# Side-chain replacements in a minibinder against a Panacea domain protein

The target is an antitoxin SocA-like Panacea domain-containing protein from Euryarchaeota.

Target sequence: MSEILKYNKLEKLKELIESMKGKTILTTKDLVLIILYAQNKPIYGRTLLFKEIFLLYMEVLKDYNDFEIQNPNFIPHHYGPYSFDIAEILNQLEWFGYIQRIGRKNSTSEKFELTDKGKNEIKETFEKLPDKLKKEIKRKRKGWDQLGTDGILRYVYQNYEKYKEKSKIKNKYKDIIWGCGRA

Starting minibinder, 73 residues: MTREERERERKVERLLRYAGRQNAAIDRVAESGEEENPEEVIHDYFRNIVIELLDNLDPEGLEIFLERYKASQ

This is the structural model for those sequences.
Amino acid sequence: MSEILKYNKLEKLKELIESMKGKTILTTKDLVLIILYAQNKPIYGRTLLFKEIFLLYMEVLKDYNDFEIQNPNFIPHHYGPYSFDIAEILNQLEWFGYIQRIGRKNSTSEKFELTDKGKNEIKETFEKLPDKLKKEIKRKRKGWDQLGTDGILRYVYQNYEKYKEKSKIKNKYKDIIWGCGRA
Amino acid sequence: MTREERERERKVERLLRYAGRQNAAIDRVAESGEEENPEEVIHDYFRNIVIELLDNLDPEGLEIFLERYKASQ
């Protein structure tokens, strides 16, 4: 083995900092705020919220070349695609007052919506998106809401086979562990 | 220290922890040999770190981050 020439992490970061300065960026935080902003109503359930963000990234934003889009780092998991980055971001957004969680944590009555602070935070970013993209985001959010948790999971497993591979529950009914990274 | 300086310190510390998680993922990909295209996957982890830095830090905070990131390597 010729050696793994160790990549220089610091130099790689410096290179990327220079190449990405001045570009328009959508962060994972922005994705969370965007999906909640797209319709004037809450998203009902942590699992639905995570899968809507997953599909927003995978089907609407990922290949859009006008922006640098942060990868939320969804991984295959026992209960479908999951992102530890989104979980941390949700906690931070709630703590700082950008979103509110209504209902008992991890229950079927739990829902998520932007506060006025959250709306103000993302409004300018969303309104600067191309009109076709804004319409697509709103249309997709409406359709995903109508699918609900079970419908969106069925869609994800049917269309993203990678996330079926590690699932022990594609025929399971353990809703209380969705949105939590059980390994 | 001012309130603004304290807030910058908290952001830098949070981002160092985030970068540490990305670095761990980078190391797993580089060592595992399981990825079909490991360079692209590793590049994406670095990209995610840089996005967080540019979104959260002013130039002074970025310099502080890089100095501490260097020291942690």
């Amino acid at each position: 083995m010729s050696e793994i020439l160790k990549y220089n992490k610091l130099e790689k970061l410096k290179e990327l900092i220079e190449s990405m300065k001045g570009k328009t960026i959508l962060t994972t935080k922005d994705l969370v705020l965007i999906i909640l902003y797209a319709q004037n109503k809450p998203i009902y359930g942590r699992t639905l919220l995570f899968k809507e963000i997953f599909l927003l990234y995978m089907e609407v934003l990922k290949d859009y070349n006008d922006f640098e889009i942060q990868n939320p780092n969804f991984i295959p998991h026992h209960y479908g695609p999951y992102s530890f980055d989104i979980a941390e971001i949700l906690n931070q957004l709630e703590w700082f007052g950008y979103i509110q969680r209504i209902g008992r944590k991890n229950s079927t009555s739990e829902k998520f919506e932007l506060t006025d602070k959250g709306k103000n935070e993302i409004k300018e970013t969303f309104e600067k998106l191309p009109d076709k993209l804004k319409k697509e985001i709103k249309r997709k959010r409406k359709g995903w809401d109508q699918l609900g948790t079970d419908g969106i999971l069925r869609y994800v497993y049917q269309n993203y086979e990678k996330y079926k591979e590690k699932s022990k529950i594609k025929n399971k009914y353990k809703d209380i562990i969705w949105g939590c990274g059980r390994a | 220290m001012t309130r603004e300086e304290r807030e910058r310190e908290r952001k830098v510390e949070r981002l160092l922890r985030y970068a540490g998680r990305q670095n761990a993922a980078i190391d797993r990909v580089a060592e595992s040999g399981e990825e079909e295209n490991p360079e692209e996957v590793i590049h994406d982890y670095f990209r995610n770190i840089v996005i967080e830095l540019l979104d959260n830090l002013d130039p002074e905070g970025l310099e502080i981050f890089l100095e501490r990131y260097k020291a942690s390597q």

All structures and binding effects described here are computed predictions, and none has been measured.

## The hydrophobic patch and its rim

The first variant, I51K in the binder's second helix, is predicted to bind worse than the starting design, which remains the incumbent. Ile51 lies against the target's Met20, Ile25, Thr27 and Gln70. Lysine keeps most of these neighbours, trades Thr27 for Glu68 and Ile69, and hydrogen-bonds to the Ile69 backbone. However, the binder's Arg47 loses its own bond to that backbone. The likely net effect is to swap one hydrogen bond for another while bringing a charge into partly nonpolar surroundings.

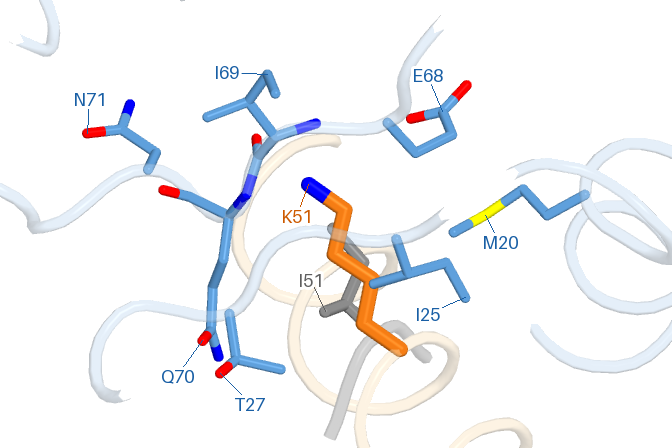
I51K, with the old side chain in gray, the new one in orange and target residues, including Met20, Ile25, Ile69 and Gln70, in blue. Only one of the repeated predictions is pictured each time, with dashes for its possible hydrogen bonds; the description keeps to bonds found in a majority of the models.

With L66F, in the third helix, predicted affinity is about the same. Leu66 rests on the target's Ile17, and the larger ring also reaches Leu10, Leu13 and Lys14, while the binder's His43 loses touch with target Leu16. There is evidently room for an aromatic here, but covering more surface brings no clear return, and leucine stays.

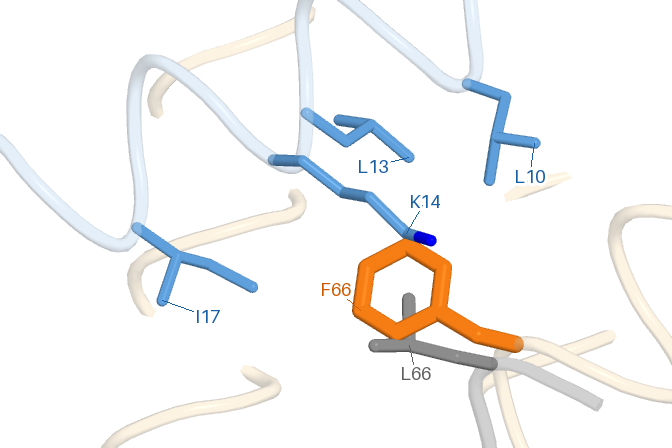
L66F beside target Leu10, Leu13, Lys14 and Ile17.

F46V, in the second helix, is predicted to be harmless, though it offers no advantage and is not kept. Phe46 spreads across the target's Tyr7, Lys9, Lys12 and Leu13. Valine gives up Tyr7 and Lys9 but finds Leu16, and the binder's Ile26 now settles against Lys9. That redistribution may be why so large a side chain can be shortened at no apparent cost.

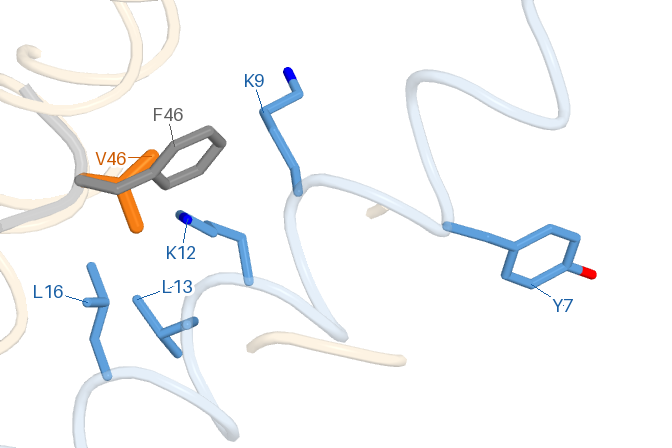
F46V with target Tyr7, Lys9, Lys12, Leu13 and Leu16.

In the first helix, A30V leaves predicted affinity essentially unchanged. Ala30 has no consistent partner in the incumbent, whereas valine reaches Leu5 and Tyr7 near the target's N terminus. Elsewhere, binder Asn48 loses its hydrogen bond to the backbone of target Asn71, and binder Asp55 leaves target Thr27. Gains and losses plausibly cancel, and the incumbent stands.

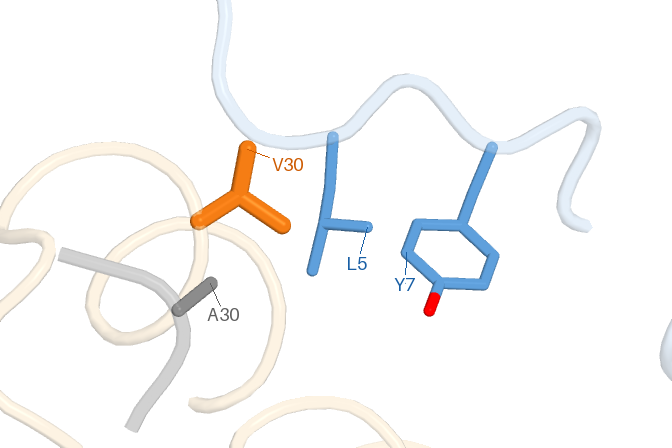
A30V near target Leu5 and Tyr7.

L54F, in the second helix, is expected neither to help nor to hurt. Leu54 covers the target's Met20 and Ile25, and phenylalanine extends that coverage to Ile17 and Lys21. Binder Asp44 also fits more closely against target Asn71, but the binder's Phe46 and Tyr69 lose contact with target Leu13 and Lys9, respectively. The ring seems to shift the packing without improving it, so Leu54 is retained.

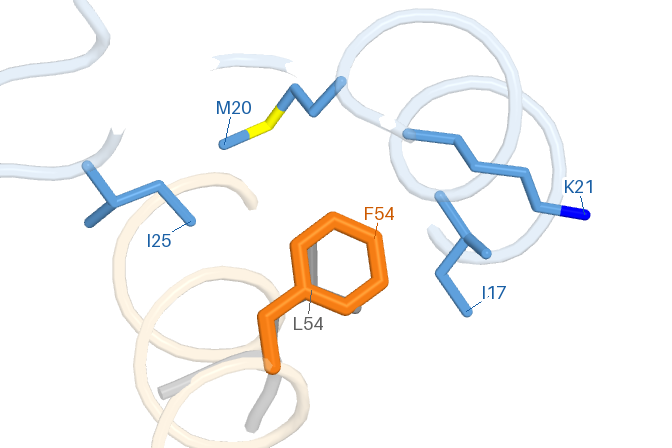
L54F with target Ile17, Met20, Lys21 and Ile25.

## The target's flanking loops

Predicted affinity decreases with I51Q, and the replacement is dropped. Of the isoleucine's target partners, glutamine holds on to Ile25 alone. The polar network nearby suffers too: the binder's Asp44 and Asn48 lose hydrogen bonds to target Asn71, and binder Glu52 loses its bond to Gln70. Together with the lysine result, this suggests that a branched hydrophobe at position 51 both covers nonpolar surface and helps its neighbours line up with the target loop.

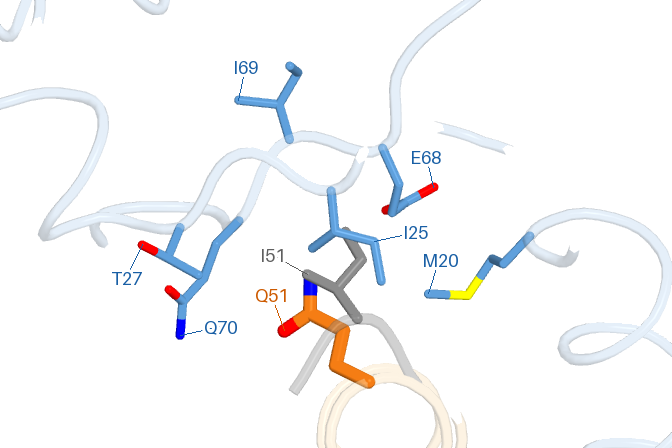
I51Q among target Met20, Ile25, Thr27 and the loop from Glu68 to Gln70.

The Y45H variant, altered in the second helix, is predicted to bind about as well as the incumbent. Tyr45 only grazes the target's Asn73, and histidine makes no lasting contact, so there was probably little to lose. The bond from binder Asn48 to the target's Asn71 backbone disappears again, which suggests that this bond is dispensable by itself. Tyrosine stays.

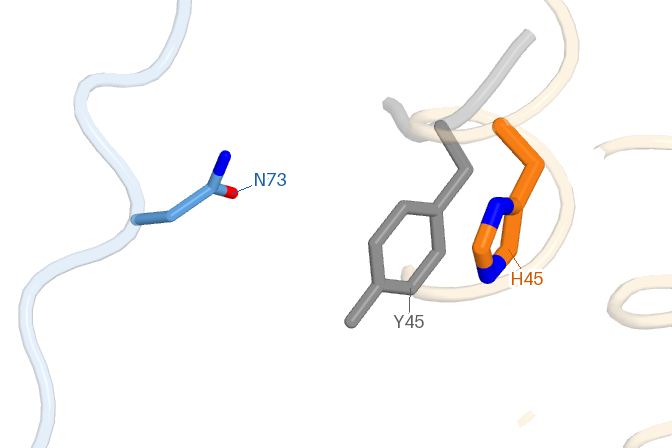
Y45H and target Asn73.

A30I makes no appreciable difference to predicted affinity. Unlike the incumbent's alanine, isoleucine sits steadily against target Leu5, while binder Asp55 again parts from target Thr27. As with valine, extra hydrophobic bulk at this edge appears to be tolerated without being useful, and it is not carried forward.

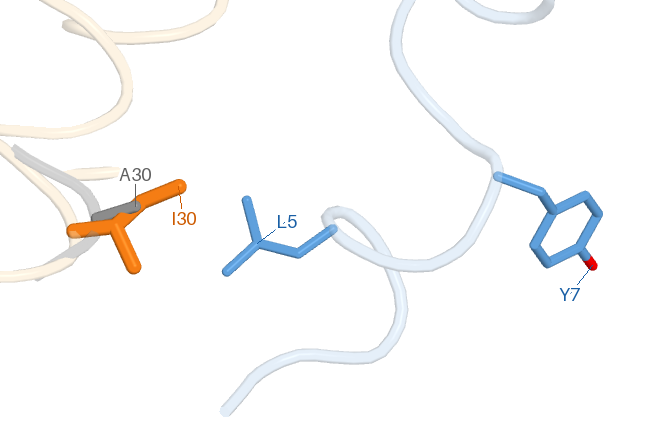
A30I near target Leu5 and Tyr7.

## The surface from target Ile17 to Thr27

L66K is predicted to be harmless, with no gain that would displace the incumbent. The leucine's contact with target Ile17 gives way to glancing approaches to Leu10, Lys14 and Ile17. Since leucine, phenylalanine and lysine all fare alike, position 66 probably lies at the periphery, where a charged tip can stay in water.

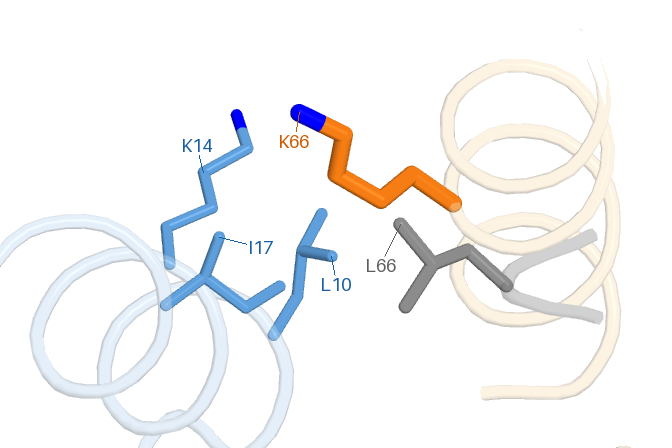
L66K beside target Leu10, Lys14 and Ile17.

For V50I, in the middle of the second helix, predicted affinity is lower. Valine and isoleucine meet the same target residues, Leu13, Leu16, Ile17 and Met20, so the contacts do not explain the loss. One reasonable inference is that valine already fills the space against this hydrophobic helix face, leaving no comfortable place for another carbon. Val50 is retained.

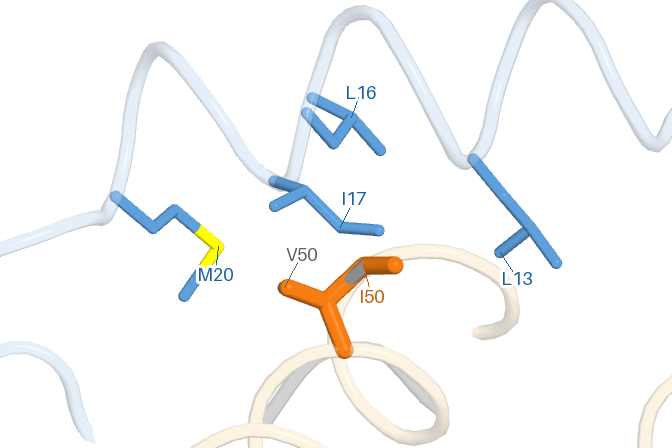
V50I facing target Leu13, Leu16, Ile17 and Met20.

D55A, near the end of the second helix, is predicted to bind far better and becomes the incumbent. Asp55 lies against target Thr27 without a hydrogen bond or salt bridge to the target, and alanine only brushes that threonine. Binder Ile51 gains contact with target Glu68, while binder His43 loses Leu16. These modest shifts hardly account for so large an effect. A carboxylate is costly to strip of water when it gets no polar partner in return, and alanine may remove that cost while also favoring the helix.

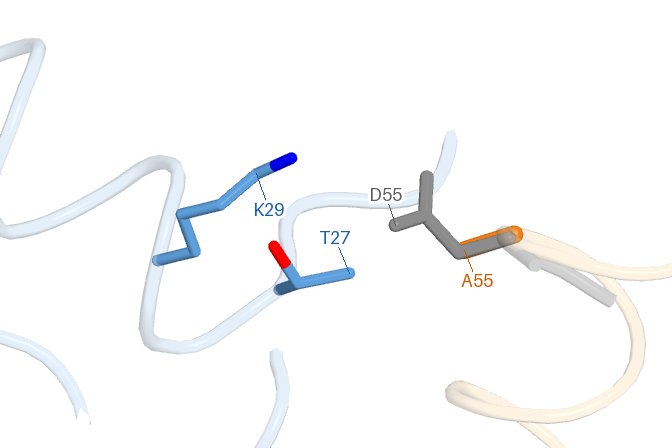
D55A with target Thr27 and Lys29.

On the D55A background, L54N is expected to hurt severely and is discarded. Leucine spans the target's Met20 and Ile25, but asparagine keeps only Ile25. Binder Ile51 also loses its new contact with Glu68, and an added one between binder Gln73 and target Lys9 does not compensate. Given that phenylalanine is tolerated in the starting design, position 54 seems to need a sizeable nonpolar side chain over Met20, with some freedom in shape.

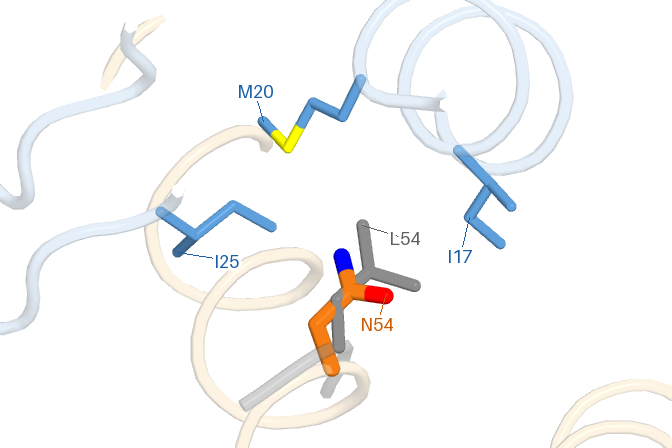
L54N with target Ile17, Met20 and Ile25.

## The binder's first helix and the polar contacts

E13R, in the first helix, leaves predicted affinity about where it was. Neither glutamate nor arginine engages the target in any sustained way, which is probably why even a reversal of charge goes unnoticed. The incumbent still carries D55A alone.

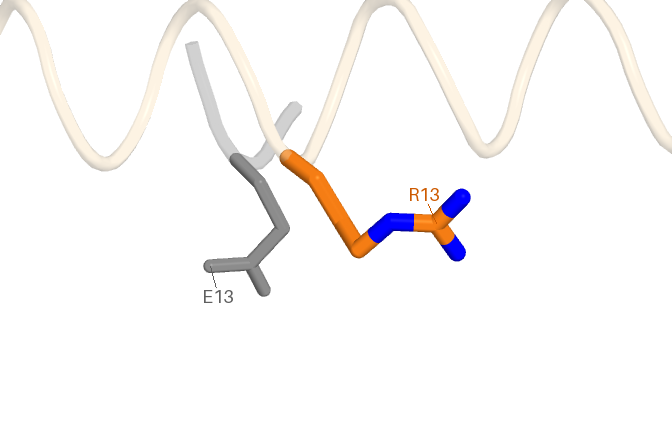
E13R on the binder, with no target residue near enough to be drawn.

With E52D, in the second helix, predicted affinity increases, and the replacement joins D55A in the incumbent. Both acids hydrogen-bond to target Gln70, but aspartate does so with a shorter side chain. Binder Asn48 gains a backbone hydrogen bond to Gln70, and binder Arg21 forms a salt bridge with target Glu88, although binder Arg47 comes away from Met20. The shorter link may sacrifice less flexibility on binding, or seat the helices better for these other polar contacts.

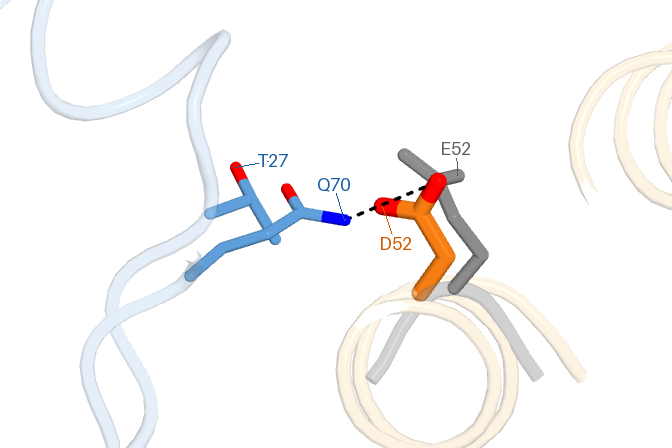
E52D with target Thr27 and Gln70.

I26F, in the first helix, is predicted to be very harmful and is not adopted. Ile26 only skims the target's Lys9, yet with phenylalanine the binder can no longer be placed reliably on the target, so there are no new contacts to interpret. The ring might crowd the target's N-terminal region or disturb the binder's own helical packing, but both ideas are conjecture.

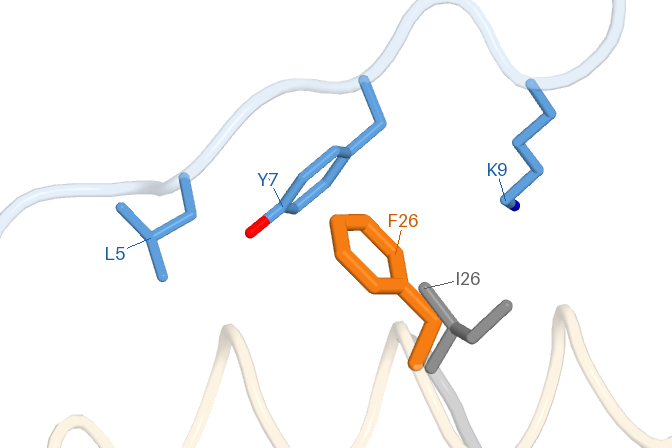
I26F laid onto the incumbent's pose, with target Leu5, Tyr7 and Lys9.

## The interface as a whole

The best design overall is D55A+E52D, which is predicted to bind far better than the start and has a confidently modelled interface.

Final sequence: MTREERERERKVERLLRYAGRQNAAIDRVAESGEEENPEEVIHDYFRNIVIDLLANLDPEGLEIFLERYKASQ

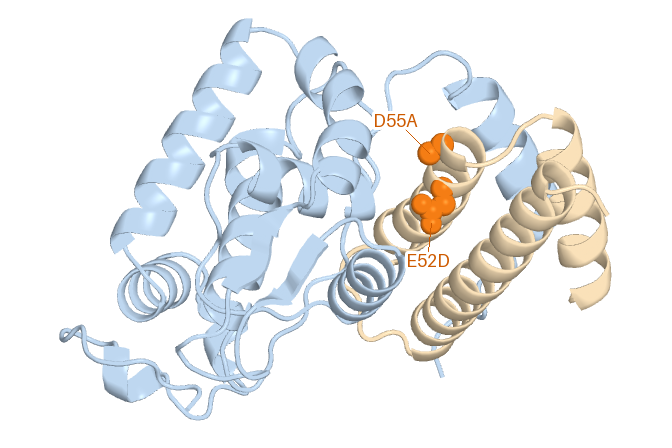
The final complex, with the target in pale blue, the binder in pale orange and the side chains of D55A+E52D as orange spheres.

The predictions favor a binder whose second helix lays nonpolar side chains over the target's Leu13, Leu16, Ile17, Met20 and Ile25. Among the residues tried, that means a compact valine at binder position 50, isoleucine at 51, and leucine or phenylalanine at 54. Beside this patch, the binder's Asp44, Arg47, Asn48 and Asp52 make polar contacts with the target loop from Glu68 to Asn71, with the shorter acid preferred at 52. Salt bridges from binder Arg21 to target Glu88 and from binder Asp27 to target Lys9 also appear in the model, although no variant tests them directly.

Binder positions 13, 30, 45, 46 and 66 accept the replacements tried without predicted benefit, even where contact is added. At 55, the predictions strongly favor a small, neutral alanine over aspartate. They argue against polar or charged side chains at 51, a small polar one at 54, extra bulk at 50 and a phenylalanine ring at 26.